Designing a minibinder against YabP

The target is the sporulation protein YabP from Desulfitibacter, possibly a single domain of it: MDHFKGHILEVKDRKIVKVTGVKHVISYDDKEIVLETSMGDLIIRGSDLNINSLNLEDGSLQVIGLAENLLYSEEAGARRKNFIKRILK

The starting binder is a helical design of 91 residues: SEEEEETRRAIARLRELLARVREIGRRALAGEDVEEAKRELRELRREVEREAARWKRIVEERGGATPLETQLLALIDILAYWIGEYLKMLD

Co-folded model of the target and the binder:
Amino acid sequence: MDHFKGHILEVKDRKIVKVTGVKHVISYDDKEIVLETSMGDLIIRGSDLNINSLNLEDGSLQVIGLAENLLYSEEAGARRKNFIKRILK
Amino acid sequence: SEEEEETRRAIARLRELLARVREIGRRALAGEDVEEAKRELRELRREVEREAARWKRIVEERGGATPLETQLLALIDILAYWIGEYLKMLD
Repeated sequence: MDHFKGHILEVKDRKIVKVTGVKHVISYDDKEIVLETSMGDLIIRGSDLNINSLNLEDGSLQVIGLAENLLYSEEAGARRKNFIKRILK
Repeated sequence: SEEEEETRRAIARLRELLARVREIGRRALAGEDVEEAKRELRELRREVEREAARWKRIVEERGGATPLETQLLALIDILAYWIGEYLKMLD
């Protein structure tokens, strides 16, 4: 029995991305979704991205679309002051 | 549909609020009118909290969120996050 409070990233066929351990949606459009997770910021880049389901109370989220890049950003906490330049779209 | 149009109008309004939060944050981090910025951010936080409660209720009564409602709730979370972060940085 796994009562994990951690973060899981599951990618199926590059079209369904399931994420747990999500604390916040930081930004969201059809080409890029940025999430704050328990393991740092996760950046999902692709095309036709949509959040298909979202439950922030249990920290789960599902993205659909075509995933092209999945990255963890090590800059999150220490450099949030400069985040405005990265989020302005 | 009429319900989709109402949801799209709410999304458009929330995007406008996000633009305001970004501009307030930019000016305040540059040291401009910090106390006014904090007051405006707290007012916006209250408005976002009211919208969150309203749309959470709508989704609960329907038994689930439509794709547009999911986008709307994501926008609400984005707003709440950045308002909170700016207020922390300015304190």

The site on the target includes strand residues K23 to Y28 and N50 to L54, loop residues L56 and E57, and a helical stretch from R80 to L88. All structures and binding effects here come from computation, not measurement. Each candidate makes substitutions in the baseline, the best binder so far. The first baseline is the starting design, which has no reliable placement on the target.

1. Does A74L, in helix 3, make the binder less effective? Yes, predicted binding is weaker, and A74 stays. Leucine adds hydrophobic bulk, but neither version docks reliably, so contacts cannot explain the loss.

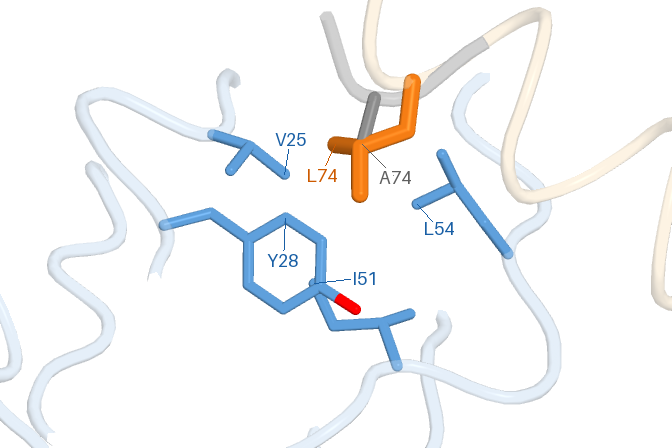
A74L near target V25, Y28, I51 and L54, with the old side chain gray, the new one orange and target residues blue. Throughout, dashed lines are the polar contacts of just the one model drawn; the text follows the consensus of the predictions, so the two can differ.

2. What do R22A and R26L in helix 1, with I78N in helix 3, do to binding? Nothing notable; predicted binding holds about steady, and the baseline stays. Removing two positive charges and making position 78 polar leaves the binder's placement uncertain.

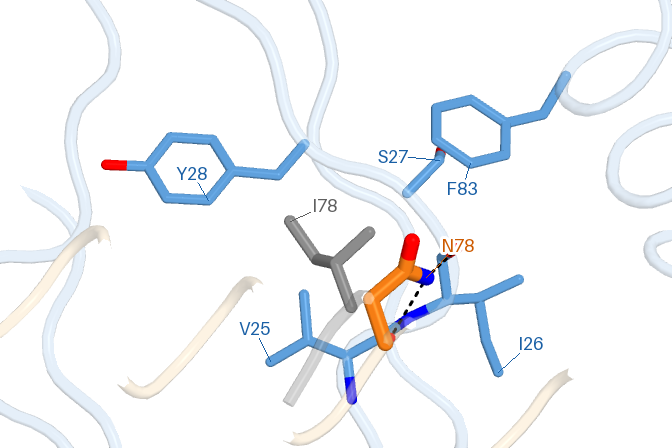
I78N near target V25, I26, S27 and Y28.

3. Consider R22N alone. Does it raise, lower or preserve binding? It roughly preserves predicted binding and is not kept. The shorter, neutral asparagine finds no consistent partner on the target.

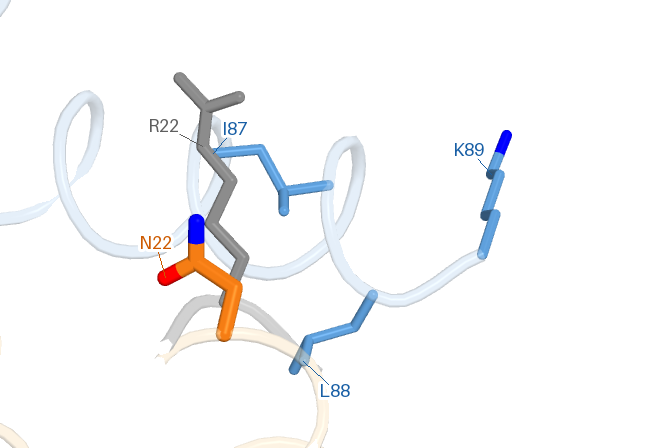
R22N near target I87, L88 and K89.

4. What would you expect from L29M in helix 1, with I78W and M89Y in helix 3? Expect weaker binding, likely, so the baseline stands. Two large aromatic side chains arrive, but without a dependable pose the cause remains unclear.

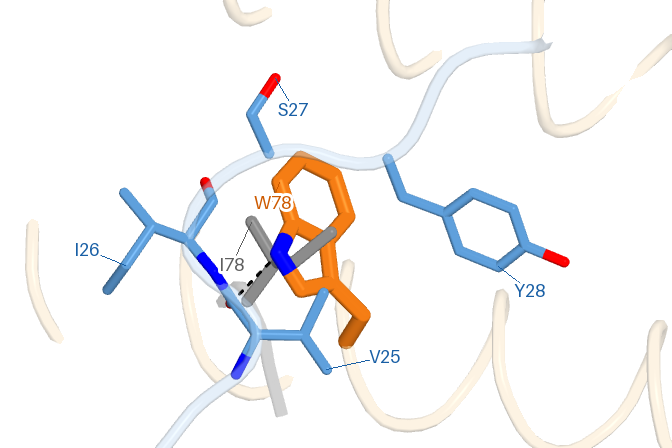
I78W near target V25, I26, S27 and Y28.

5. Does T70S, in helix 3, render the binder less effective? No, it is predicted to be far more effective and becomes the baseline. The previously unplaced binder now docks, with S70 resting against target S53 and hydrogen bonding to the backbone of target L54. Serine keeps threonine's hydroxyl without its methyl group, which may let it approach the strand more closely.

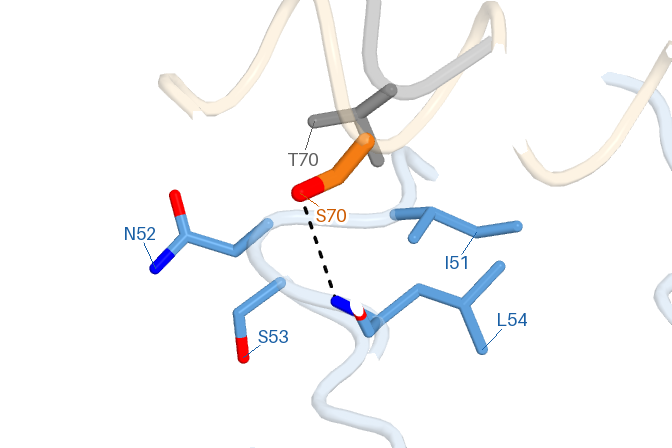
T70S near target I51, N52, S53 and L54.

6. What does D77L, in helix 3, do to binding? It weakens predicted binding, and D77 stays. Aspartate hydrogen bonds to target H24 and the V25 backbone while touching L56. Leucine lies against target V25, L54 and L56 but makes neither bond, and binder A74 loses target V25. Hydrophobic contact seems a poor exchange for these polar links.

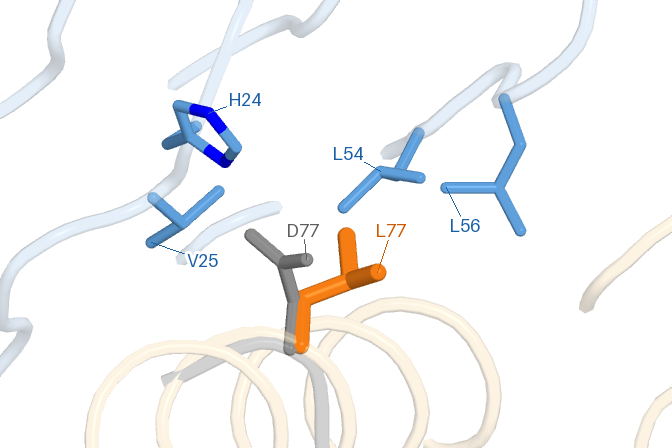
D77L near target H24, V25, L54 and L56.

7. Consider R15Y in helix 1, with S70Q and L90Y in helix 3. Do they raise, lower or preserve binding? They lower predicted binding sharply and are dropped. In the baseline, binder R15 only grazes target Y28, L90 has no regular partner, and S70 bonds to the target's L54 backbone. The candidate no longer docks reliably. The longer glutamine at 70 is a plausible cause, though it is not tested alone.

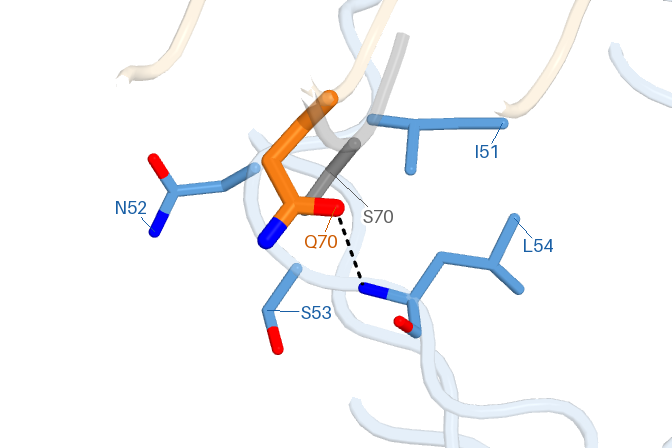
S70Q near target I51, N52, S53 and L54.

8. What would you expect from Y86V, in helix 3? Expect stronger binding, probably; this becomes the baseline. Both side chains touch target F83, so the benefit may lie elsewhere. Binder R22 and R26 gain hydrogen bonds to the target backbone at R86 and I87 respectively, and binder S70 settles against target L54. Meanwhile, binder Y81 loses its bond to target R80, and binder W82 its packing with target I26 and R80. The smaller valine may let the interface resettle.

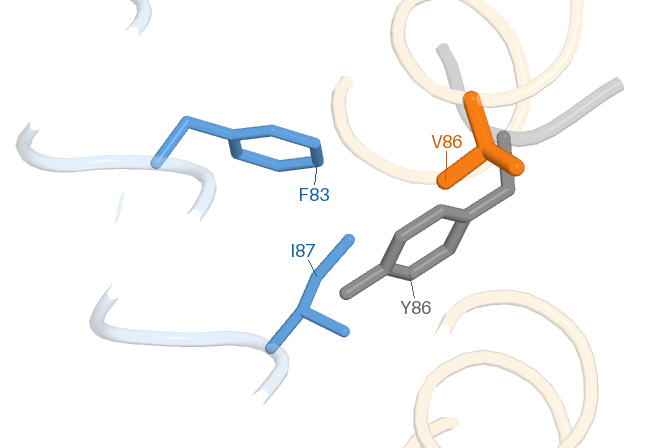
Y86V near target F83 and I87.

9. Do I78S, W82V and M89L, all in helix 3, make the binder less effective? No, it is predicted to be more effective, and all three are kept. Binder I78 lies across target V25 to Y28, whereas S78 makes a backbone-to-backbone hydrogen bond with target V25 and also bonds to the I26 backbone. Binder W82 bonds to that same I26 backbone and leans on target F83, R86 and I87, while V82 only brushes target I26, I87 and L88. Binder position 89 keeps target I84 and trades F83 for K81. The backbone bonds from binder R22 and R26 move to target I87 and L88. Less bulk may bring the helix closer to the strand, but no single substitution can take the credit.

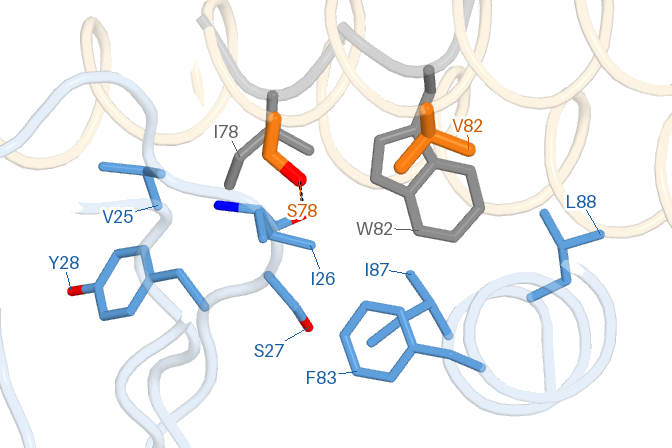
I78S and W82V near target V25 to Y28, F83, I87 and L88.

10. What do R15Y, R22H and R26I, all in helix 1, do to binding? They greatly weaken predicted binding and are discarded. Binder position 15 loses its faint contact with target Y28. Binder H22 bonds to the target backbone at L88 instead of I87, and binder I26 still touches target L88 but loses the hydrogen bond. These modest changes do not clearly explain so large a drop.

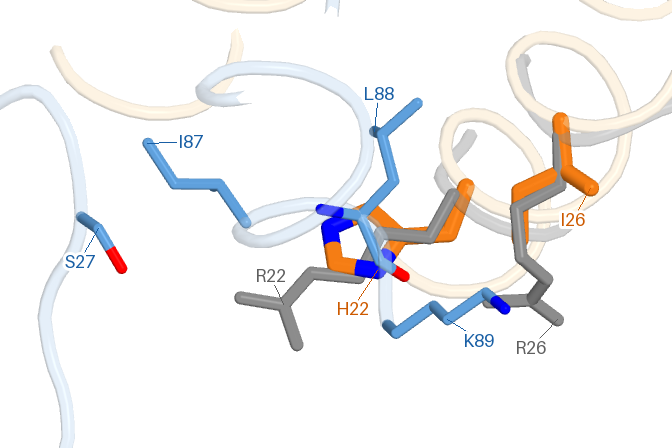
R22H and R26I near target S27, I87, L88 and K89.

11. Consider A74Y, D77Q and Y81Q, along one face of helix 3. Do they raise, lower or preserve binding? They lower predicted binding steeply, so the baseline stays. Beforehand, binder A74 nestles against target V25 and Y28, binder D77 bonds to target H24 and the V25 backbone, and binder Y81 covers target H24 and I26 while bonding to R80. Afterward, no dependable pose remains. Crowding at 74, altered bonding at 77 and the lost ring at 81 could each contribute.

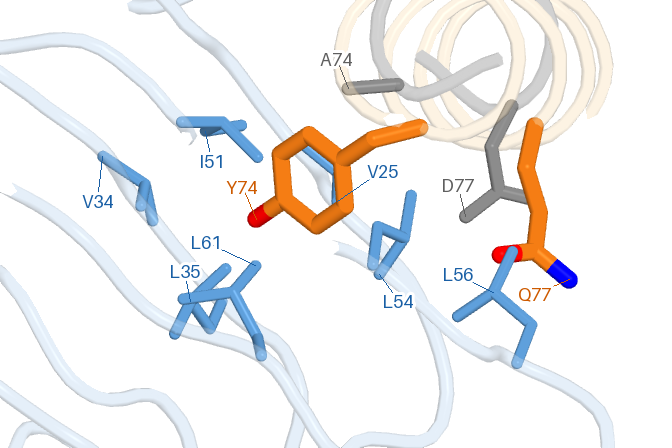
A74Y and D77Q, laid onto the earlier design's pose, near target V25, I51, L54 and L56.

12. What would you expect from E16A and R26A in helix 1, with L79A in helix 3? Expect stronger binding, probably; all three enter the baseline. Binder positions 16 and 79 have no lasting target contact before or after. Binder A26 gives up arginine's backbone bond and only skims target L88, and binder R22 loses its bond to target I87. In return, binder L29 meets target K81 and binder S78 presses against target V25. A subtle repositioning may help, but the contacts leave the gain largely unexplained.

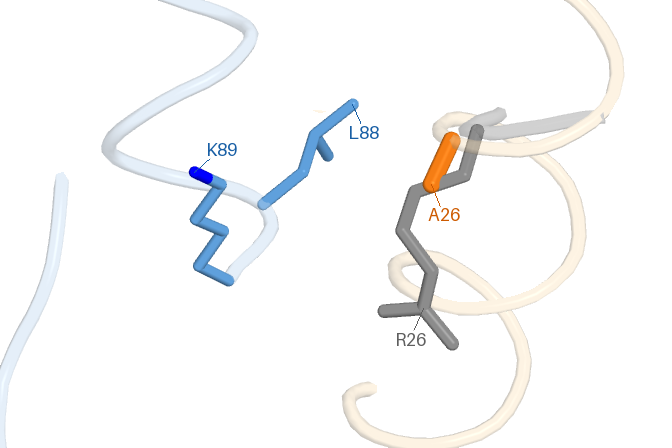
R26A near target L88 and K89.

13. Does S70V render the binder less effective? Yes, in the prediction it does, and S70 stays. Serine touches target S53 and L54 and bonds to the L54 backbone, whereas valine lies against target I51, N52 and S53. Valine is branched and has no hydroxyl, which suggests that this spot favors a small, well-placed hydrogen-bonding group.

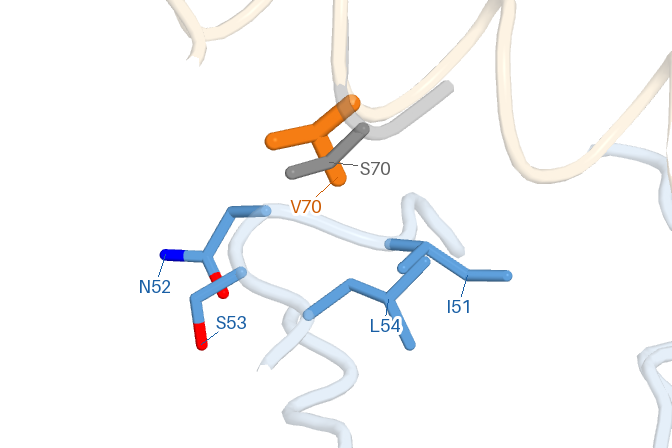
S70V near target I51, N52, S53 and L54.

14. What does D77I do to binding? It weakens predicted binding severely and is not kept. The bonds to target H24 and the V25 backbone disappear, and isoleucine contacts target V22, L56, G59 and L61. The pose shifts, with binder L29 leaving target K81 and K85 and binder S70 leaving target S53. Together with D77L, this suggests that aspartate's directional bonds help hold the helix in register.

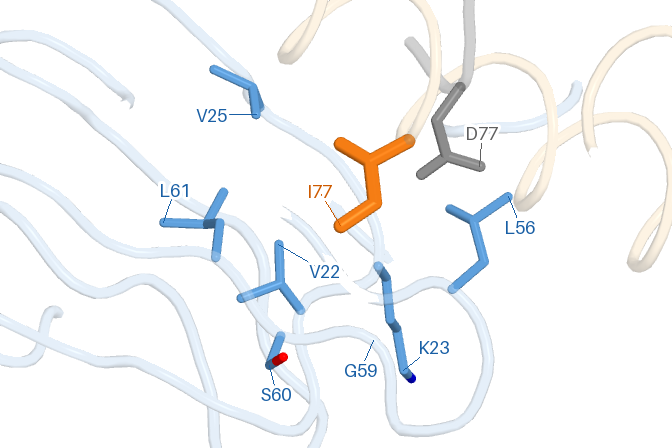
D77I near target V22, V25, L56, G59 and L61.

15. Consider Q71R, D77S and E85G, all in helix 3. Do they raise, lower or preserve binding? They lower predicted binding greatly, and the baseline stands. Binder R71 keeps target Y28 but loses glutamine's hydrogen bond to target N50. Binder S77 retains the bond to the target's V25 backbone but not to H24. Binder G85 forfeits the salt bridge to target R80 and scarcely reaches I84; glycine may also loosen the helix. The separate costs of these losses are unknown.

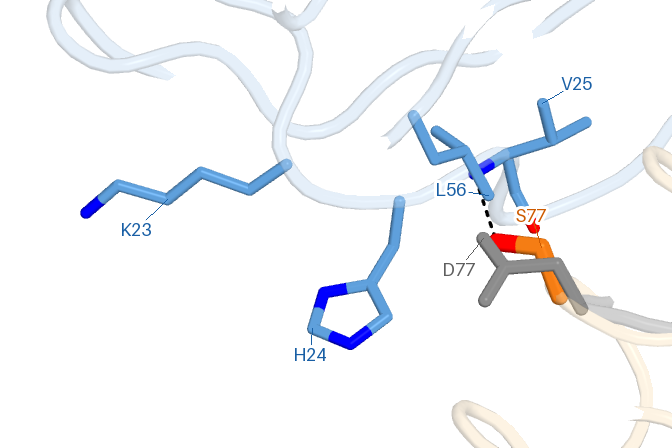
D77S near target K23, H24, V25 and L56.

16. What would you expect from A26L in helix 1, with P67D and S70T in helix 3? Expect weaker binding, likely; none is kept. Binder L26 extends a faint contact with target L88 into packing with K85, L88 and K89. Binder P67 brushes target I51 and N52, and D67 only the latter. Binder T70, like valine, lies against target I51 to S53 without the L54 backbone bond, and binder A74 loses target V25. Branching at 70 may again hinder that bond, though the other substitutions could contribute.

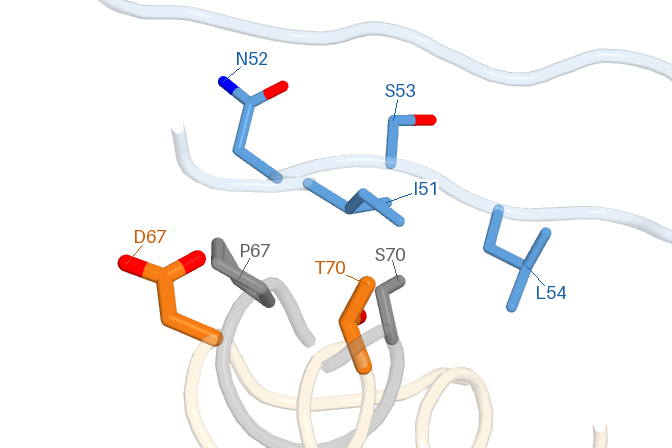
S70T and P67D near target I51, N52, S53 and L54.

The best design overall is candidate 12. It carries E16A, R26A, T70S, I78S, L79A, W82V, Y86V and M89L, has a confidently modelled interface, and is predicted to bind far better than the start.

Its sequence is: SEEEEETRRAIARLRALLARVREIGARALAGEDVEEAKRELRELRREVEREAARWKRIVEERGGATPLESQLLALIDSAAYVIGEVLKLLD

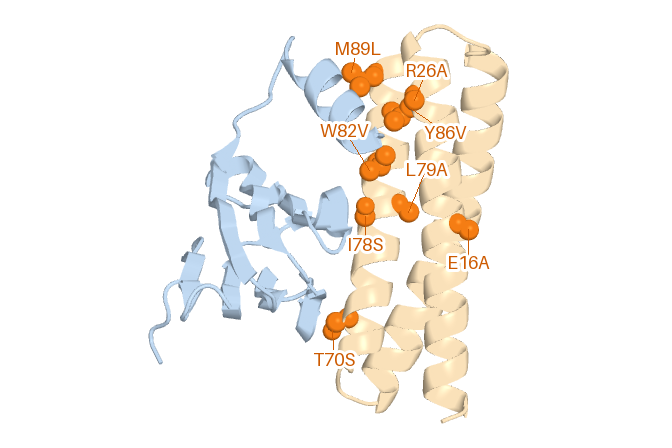
The whole final complex, with the target pale blue, the binder pale orange and side chains that differ from the start as orange spheres.

The predictions favor a binder whose helix 3 meets the target's strands through small side chains and hydrogen bonds. The clearest preferences are serine at 70, bonding to the target's L54 backbone, and aspartate at 77, bonding to target H24 and the V25 backbone. Alanine suits position 74, against target V25 and Y28, and valine is preferred to tyrosine at 86, which finally rests on target L88. Serine at 78, beside target V25 and I26, is supported only as part of a group.

With similarly indirect support, the predictions favor keeping a polar Q71 for target N50, an aromatic Y81 for target H24 and I26, and an acidic E85 for target R80. The binder's remaining packing comes from L75 on target Y28 and from R22, L29 and L89 on the target's helical stretch. The predictions argue against branched residues at 70, hydrophobic residues at 77 and extra bulk at 74, and against giving up several polar contacts on helix 3 at once.